Side-chain swaps in a nanobody against alanine–glyoxylate transaminase

The target is alanine–glyoxylate transaminase from Teladorsagia circumcincta, possibly a single domain of it: MSDSREGLQYLFKTKSNYTFAVSGTGHAGMECALVNLLERGDVFLVVEIGIWGKRAADLGSRMGATVHTVTAPHGQAVEKEAIEEALAKYKPAVLFVCHGESSTGVQQPLDGLGEACARHGTLLLVDTVASIGGAEFRMDEWGVDCVYAATQKVLNAPPGLAPISFSDKAV

The starting nanobody, numbered sequentially like the target, is: QVQLVETGGGLVQPGGSLRLSCTASGFTSSNYLMTWYRQAPGKQRELVAVILYSLGYANYTDSVRGRFTISRDNTKNMVYLQMNSLKPEDTAVYYCNVLGSSSWGQGTQVTVSS

Here is the predicted structure of the unmutated complex.
């Protein structure tokens, strides 16, 4: 397991010791992230640019979180300013962002979001299922508190696993 | 809501061992990260160990690695912390929790002194 953990740490560009894999698809990764980051009554903010955001919002609602979304016109990323306005307004425990939305082909820029979340006391959760290995991702440098992927997108990993990592702040 | 109760603390001499138990209820997923934290007097609570409940993968803070073992029993909804080679600096109240939970139990006191 230690060699596999080091590979996942390299993939996500993190030194976090809280790097694991769960059995299942990217949905299992999403579930693992949300059950460990959200409690009933928490505010959950979702940057909703496609079906993965809709699924995260639905799962958060079923867990008893108060869910808010930030959207943009179809095929467009949400502007950082709109995200920061929502962070200030709703003061969420967790912000969800899908880095690459396979249903629309949209890549959501993440620059500055880690800093914005830190200013508001919010944990930044990023879905990288469609983007990891193809787009740059740097968990520690970008201030991401939880990230997950799926092994069908990760070379040299056993199939049927969803890698996931949690920052020290998230633990 | 997951509810967690810690037991098994006590007074031991340096080099001794204790096994802490955490009784859990209210699980809605097998993918919880179950944790042991500790808090010494005048210090902040610190993570000691974590286990992915579903698959049993574990990790530890450096100061306890090789001495402490976190484990679980899925059939009994139990999480354990086996503490060996105890040192005075391990003296603390130990808490079991789910990662990210803001609800803390009373904990169980571990005191290591000669």
């Amino acid at each position: 397991m230690s060699d596999s953990r080091e590979g996942l740490q390299y993939l996500f560009k993190t030194k976090s010791n809280y790097t694991f894999a769960v059995s299942g698809t990217g949905h299992a990764g999403m579930e693992c992230a949300l059950v460990n980051l959200l409690e009933r009554g928490d505010v959950f903010l979702v940057v909703e640019i496609g079906i993965w955001g809709k699924r995260a919002a639905d799962l958060g609602s079923r867990m008893g979180a108060t869910v808010h979304t930030v959207t943009a016109p179809h095929g467009q990323a949400v502007e950082k300013e709109a995200i920061e306005e929502a962070l200030a307004k709703y003061k969420p425990a967790v912000l969800f962002v899908c880095h690459g939305e396979s249903s629309t082909g949209v890549q959501q820029p993440l620059d500055g979001l880690g800093e914005a979340c830190a200013r508001h006391g919010t944990l930044l959760l990023v879905d990288t299922v469609a983007s990891i290995g193809g787009a740059e991702f740097r968990m520690d440098e970008w201030g991401v508190d939880c990230v997950y992927a799926a092994t069908q997108k990760v070379l040299n990993a056993p199939p049927g696993l969803a890698p996931i990592s949690f920052s020290d702040k998230a633990v | 809501q997951v509810q967690l109760v810690e037991t098994g603390g006590g007074l031991v001499q340096p080099g001794g061992s204790l096994r802490l138990s955490c009784t859990a209820s209210g699980f809605t997923s097998s993918n919880y990260l179950m944790t042991w934290y500790r808090q010494a007097p005048g210090k902040q609570r610190e993570l000691v160990a974590v286990i992915l409940y579903s698959l049993g993968y574990a990790n530890y803070t450096d100061s306890v690695r090789g001495r402490f073992t976190i484990s679980r029993d899925n059939t009994k909804n139990m999480v354990y912390l086996q503490m060996n080679s105890l040192k005075p600096e391990d003296t603390a109240v130990y808490y079991c929790n789910v990662l990210g939970s803001s609800s803390w139990g009373q904990g169980t006191q571990v005191t290591v002194s000669s």

All structures and changes in binding here are computed predictions, not measurements.

Q: With the starting nanobody as the baseline, what does Leu33Pro in CDR1 do?

A: It is predicted to impair binding severely. Leu33 packs against the target's Phe20, Asn36 and Phe166, and its backbone hydrogen-bonds to Asn36. With proline, the model finds no reliable placement for the nanobody. The short ring probably cannot fill leucine's space between the aromatic residues.

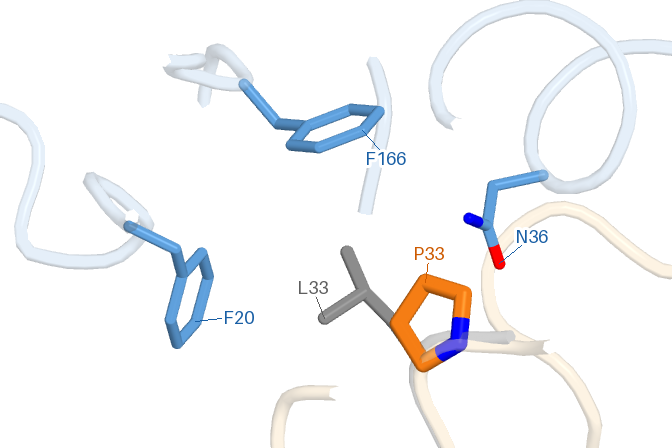
Leu33Pro laid onto the baseline pose near target Phe20, Asn36 and Phe166, with the old side chain gray, the new one orange and target residues blue. Here and below, any dashes link polar atoms that lie close in one sampled model; the discussion ignores those that don't recur across predictions.

Q: How does Leu33Gln fare?

A: By the model, this variant is far less likely to bind, and its position is uncertain. Glutamine has comparable reach, but its polar amide seems a poor substitute for hydrocarbon against the target's Phe20 and Phe166.

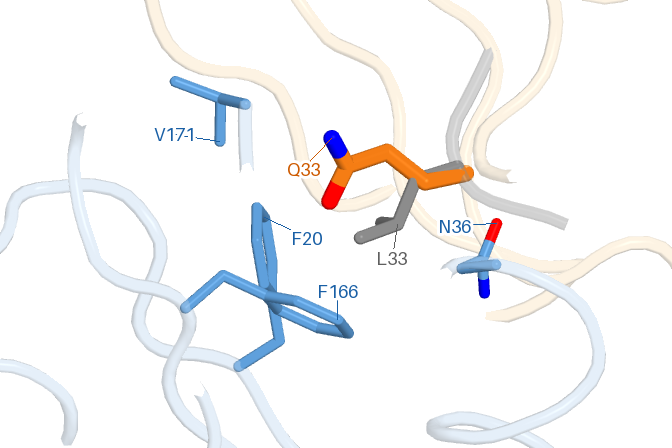
Leu33Gln overlaid on the baseline pose, with target Phe20, Asn36, Phe166 and Val171.

Q: What follows from Val50Ile in CDR2?

A: The swap is predicted to improve binding and joins the baseline. Both side chains rest on the target's Tyr18 and Phe20. Isoleucine's extra carbon may fill the space beside these rings more snugly.

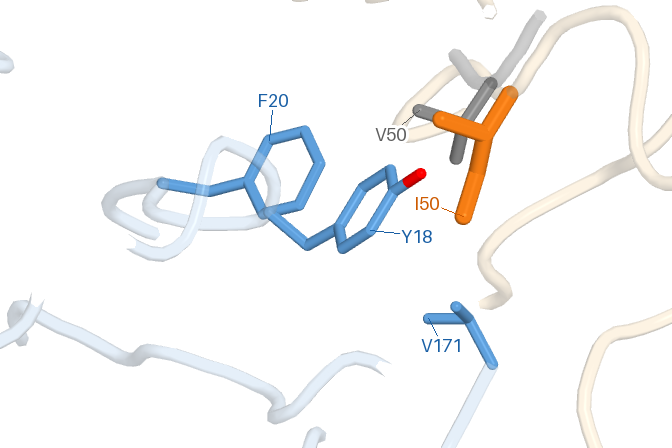
Val50Ile beside target Tyr18, Phe20 and Val171.

Q: What happens with Leu52Asn, also in CDR2?

A: The model makes binding much less likely. Leu52 lies against the target's Phe20 and Val22, whereas the asparagine variant has no dependable pose. These nonpolar side chains offer an amide no hydrogen bonds, so leucine probably fits them better.

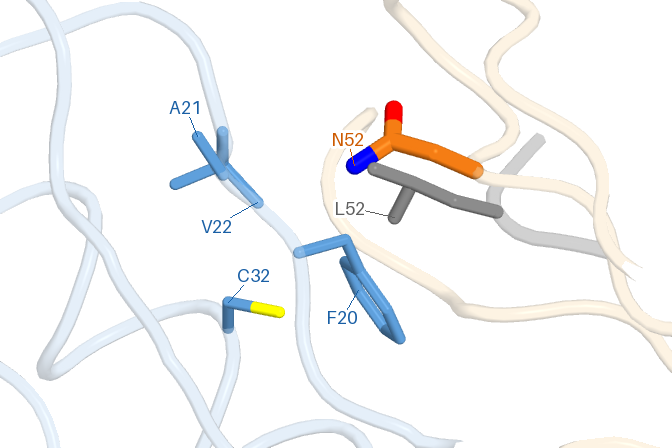
Leu52Asn with target Phe20, Ala21, Val22 and Cys32.

Q: What is the effect of Ser102Asp in CDR3?

A: It is predicted to impair binding. Ser102 hydrogen-bonds to the target's Glu39 through both backbone and side chain. Aspartate keeps only the backbone bond and brings a negative charge close to the glutamate, which probably adds repulsion.

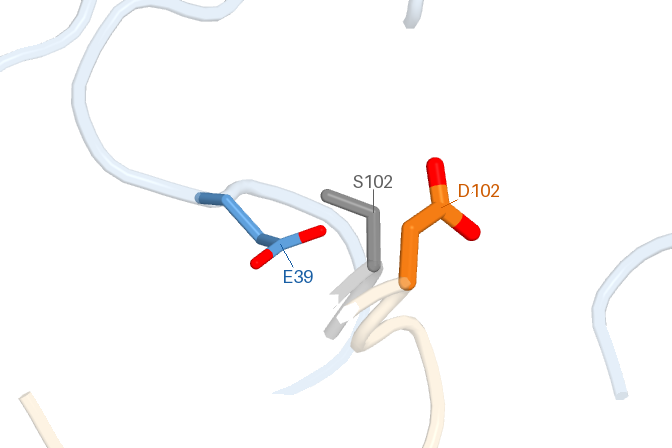
Ser102Asp next to target Glu39.

Q: How does the design respond to Ser29Pro in CDR1?

A: It becomes far less likely to bind, by the model. In this baseline Ser29 only grazes the target's Glu31 and Val35, and proline makes no consistent contact. So small a loss does not explain the result; proline may distort the loop carrying the nanobody's Asn31, Tyr32 and Leu33.

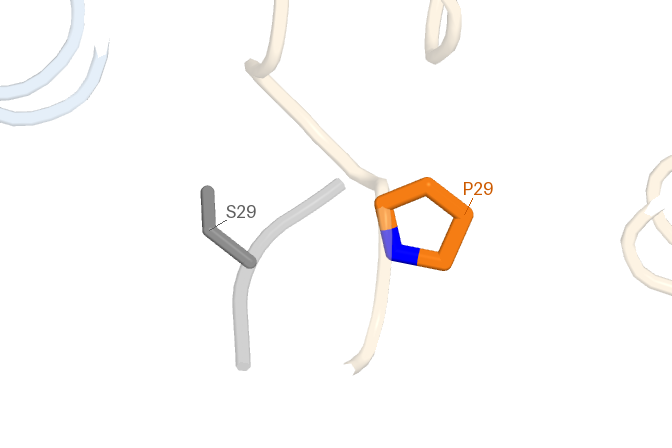
Ser29Pro, with the old nanobody laid onto the new pose and no target residue near enough to draw.

Q: What about Leu33Ala?

A: A large impairment of binding is predicted, with no trustworthy pose. Alanine is nonpolar but probably too short to reach the target's Phe20 and Phe166. Together, the proline, glutamine and alanine results suggest that this position needs both bulk and hydrophobicity.

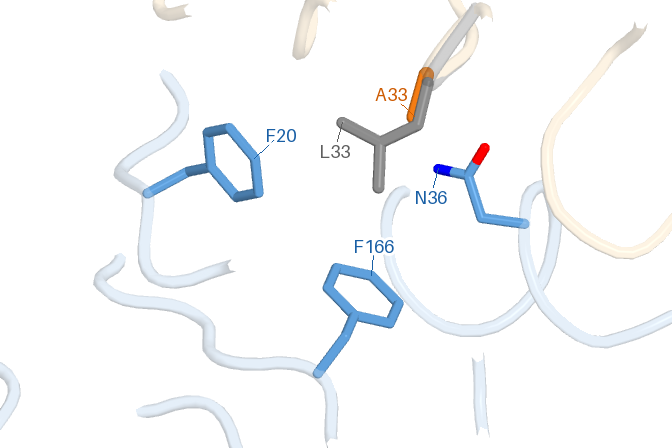
Leu33Ala superimposed on the baseline pose, with target Phe20, Asn36 and Phe166.

Q: What does Gly100Ser in CDR3 do?

A: The model finds this design more likely to bind, and it becomes the baseline. Glycine only brushes the target's Asn36 and Glu39. Serine hydrogen-bonds to the target's Val35 backbone, forms a backbone-to-backbone bond with Asn36, and packs against Asn36 and Leu37. A small polar side chain appears well suited to the backbone groups available on this helix.

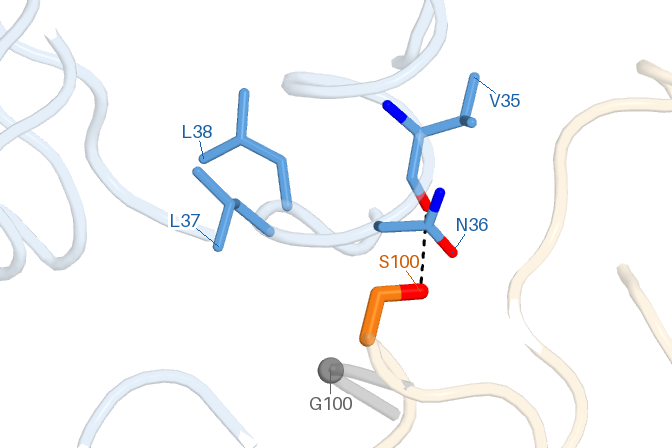
Gly100Ser with target Val35, Asn36, Leu37 and Leu38.

Q: How does the combination Leu55Phe + Leu99Phe + Ser102Tyr fare?

A: It is predicted to impair binding greatly. In the baseline, Leu55 in CDR2 touches the target's Val22, Leu99 in CDR3 packs against Asn36, Phe166 and Val171, and Ser102 bonds to Glu39. With the aromatic replacements, no convincing pose emerges. Crowding is plausible, but this trial cannot single out a swap.

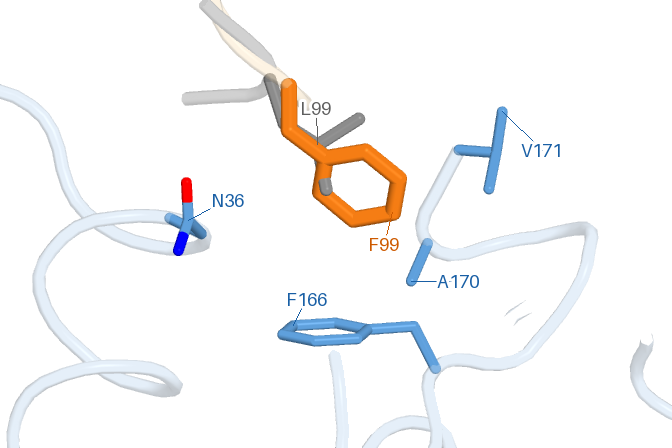
Leu99Phe, one swap of this trial, with target Asn36, Phe166, Ala170 and Val171.

Q: What does Leu99Phe do alone?

A: Binding is far less likely, by the model. Phenylalanine retains leucine's target partners and adds Ala170, but the nanobody's Ser100 stops packing against target Leu37. The larger ring may push CDR3 out of register. This swap could by itself account for the previous trial's result.

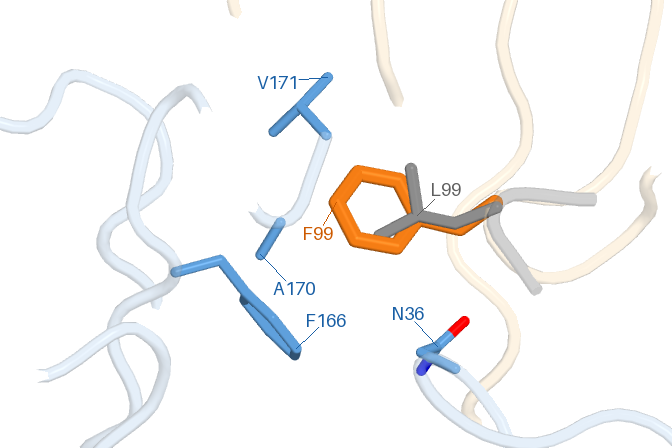
Leu99Phe alone, near target Asn36, Phe166, Ala170 and Val171.

Q: What comes of Leu52Ile?

A: This swap is predicted to impair binding. Both isomers pack against the target's Phe20 and Val22, so the contacts do not explain the difference. Isoleucine branches nearer the backbone; taken with the asparagine result, this suggests that shape matters as well as hydrophobicity.

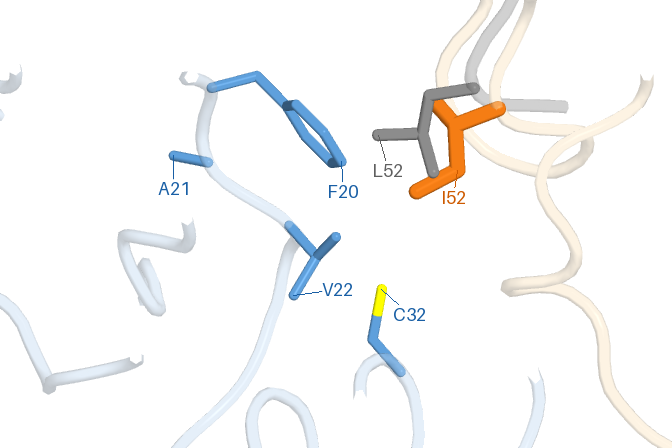
Leu52Ile among target Phe20, Ala21, Val22 and Cys32.

Q: And Ser102Tyr by itself?

A: The model rates it less likely to bind. Tyrosine keeps the backbone bond to the target's Glu39, packs against Glu39 and Asp42, and hydrogen-bonds to Asp42. Like aspartate, however, it gives up serine's side-chain bond to Glu39, which the new contacts apparently do not repay.

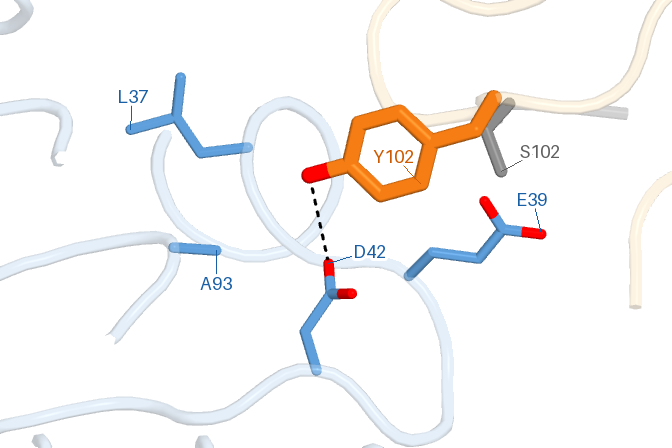
Ser102Tyr with target Leu37, Glu39, Asp42 and Ala93.

Q: What is the result of Leu99Gly?

A: Predicted binding is heavily impaired. Glycine loses leucine's packing and only skims the target's Val35 and Asn36. The nanobody's Ser100 trades its bond to the target's Val35 backbone for one to the Leu38 backbone and stops packing on Asn36, while nanobody Ile50 gains contact with target Phe20. Since both glycine and phenylalanine disturb Ser100, leucine seems the right size to seat the loop.

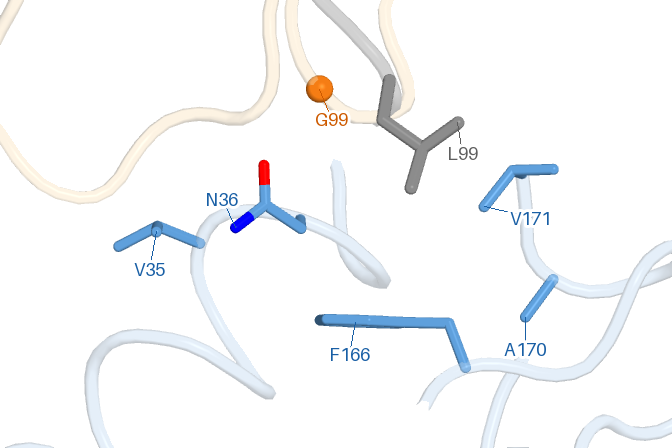
Leu99Gly with target Val35, Asn36, Phe166, Ala170 and Val171.

Q: What happens with Leu55Thr + Tyr57Glu + Asn59Gln, in and around CDR2?

A: Together they are predicted to improve binding, and all enter the baseline. Thr55 gives up leucine's packing on target Val22 and only lightly touches Ala21 and Ser23. Glu57 keeps tyrosine's contact with target Phe20 and adds a hydrogen bond to the Ala21 backbone. Gln59 loses asparagine's bond to the target's Asn17 backbone but packs against Arg5 and Tyr18 as well as Asn17. Elsewhere, nanobody Ser29 and Asn31 stop packing on target Val35 and Val22, respectively. The new bond and glutamine's longer reach may outweigh the losses, but no swap can be credited individually.

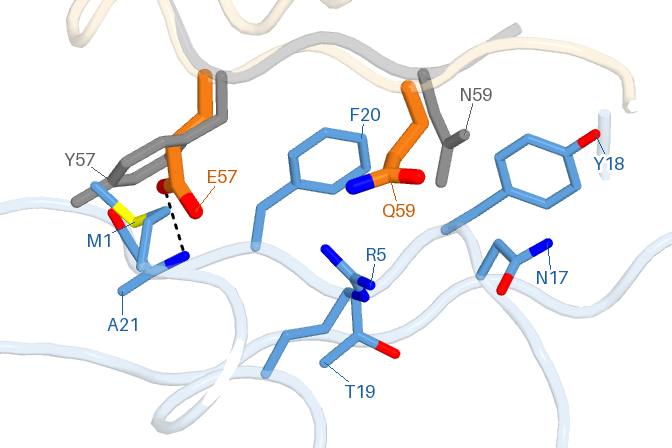
Tyr57Glu and Asn59Gln with target residues including Arg5, Asn17, Tyr18, Phe20 and Ala21.

Q: How does Ser29Glu + Tyr32Asp + Leu33Thr in CDR1 fare?

A: By the model, it is much less likely to bind, and no pose is credible. In this baseline Ser29 hydrogen-bonds to the target's Glu31, Tyr32 rests on Val35, and Leu33 fills its site by Phe20 and Phe166. The new acids could repel Glu31, and threonine lacks leucine's hydrophobic bulk, but their effects cannot be separated.

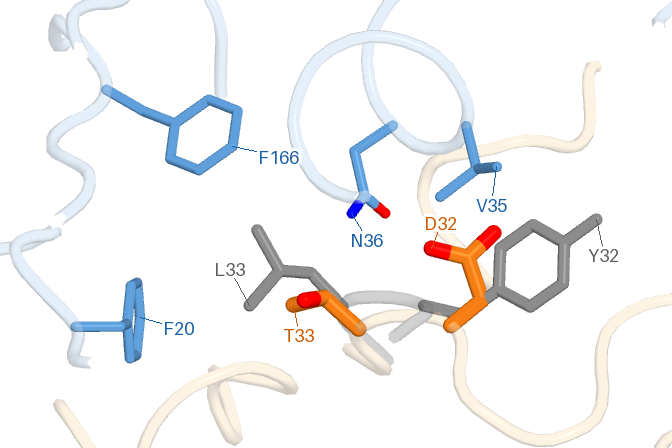
Tyr32Asp and Leu33Thr laid onto the baseline pose, with target Phe20, Val35, Asn36 and Phe166.

The best design overall carries Val50Ile + Leu55Thr + Tyr57Glu + Asn59Gln + Gly100Ser. It has a confidently modelled interface and is predicted to bind far better than the start.

Its sequence is: QVQLVETGGGLVQPGGSLRLSCTASGFTSSNYLMTWYRQAPGKQRELVAIILYSTGEAQYTDSVRGRFTISRDNTKNMVYLQMNSLKPEDTAVYYCNVLSSSSWGQGTQVTVSS

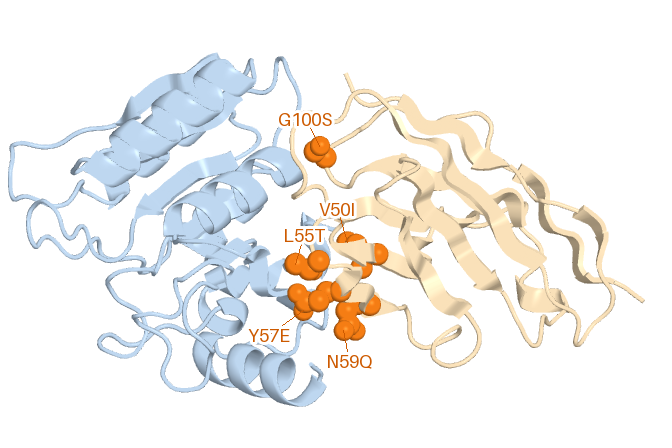
The final complex, with the target pale blue, the nanobody pale orange and side chains that differ from the start as orange spheres.

For this target, the predictions favor a closely fitted hydrophobic core: leucine at nanobody positions 33, 52 and 99, covering the target's Phe20, Val22, Asn36, Phe166 and Val171, and isoleucine at 50 against Tyr18. Nanobody Tyr32 and framework Leu47 add packing, though neither was changed alone.

Around that core they favor small hydrogen-bonding residues: serine at 29 by the target's Glu31, at 100 against the Val35 backbone, and at 102 against Glu39. Nanobody Thr55, Glu57 and Gln59 are favored as a set along the target's Asn17 to Ser23 stretch.

The predictions argue against shrinking, enlarging, reshaping or adding polarity to the core leucines in the ways tried, against proline at 29 or 33, and against an acid or a bulky ring facing the target's Glu39. They favor fit over extra contacts, as Phe99 and Tyr102 show.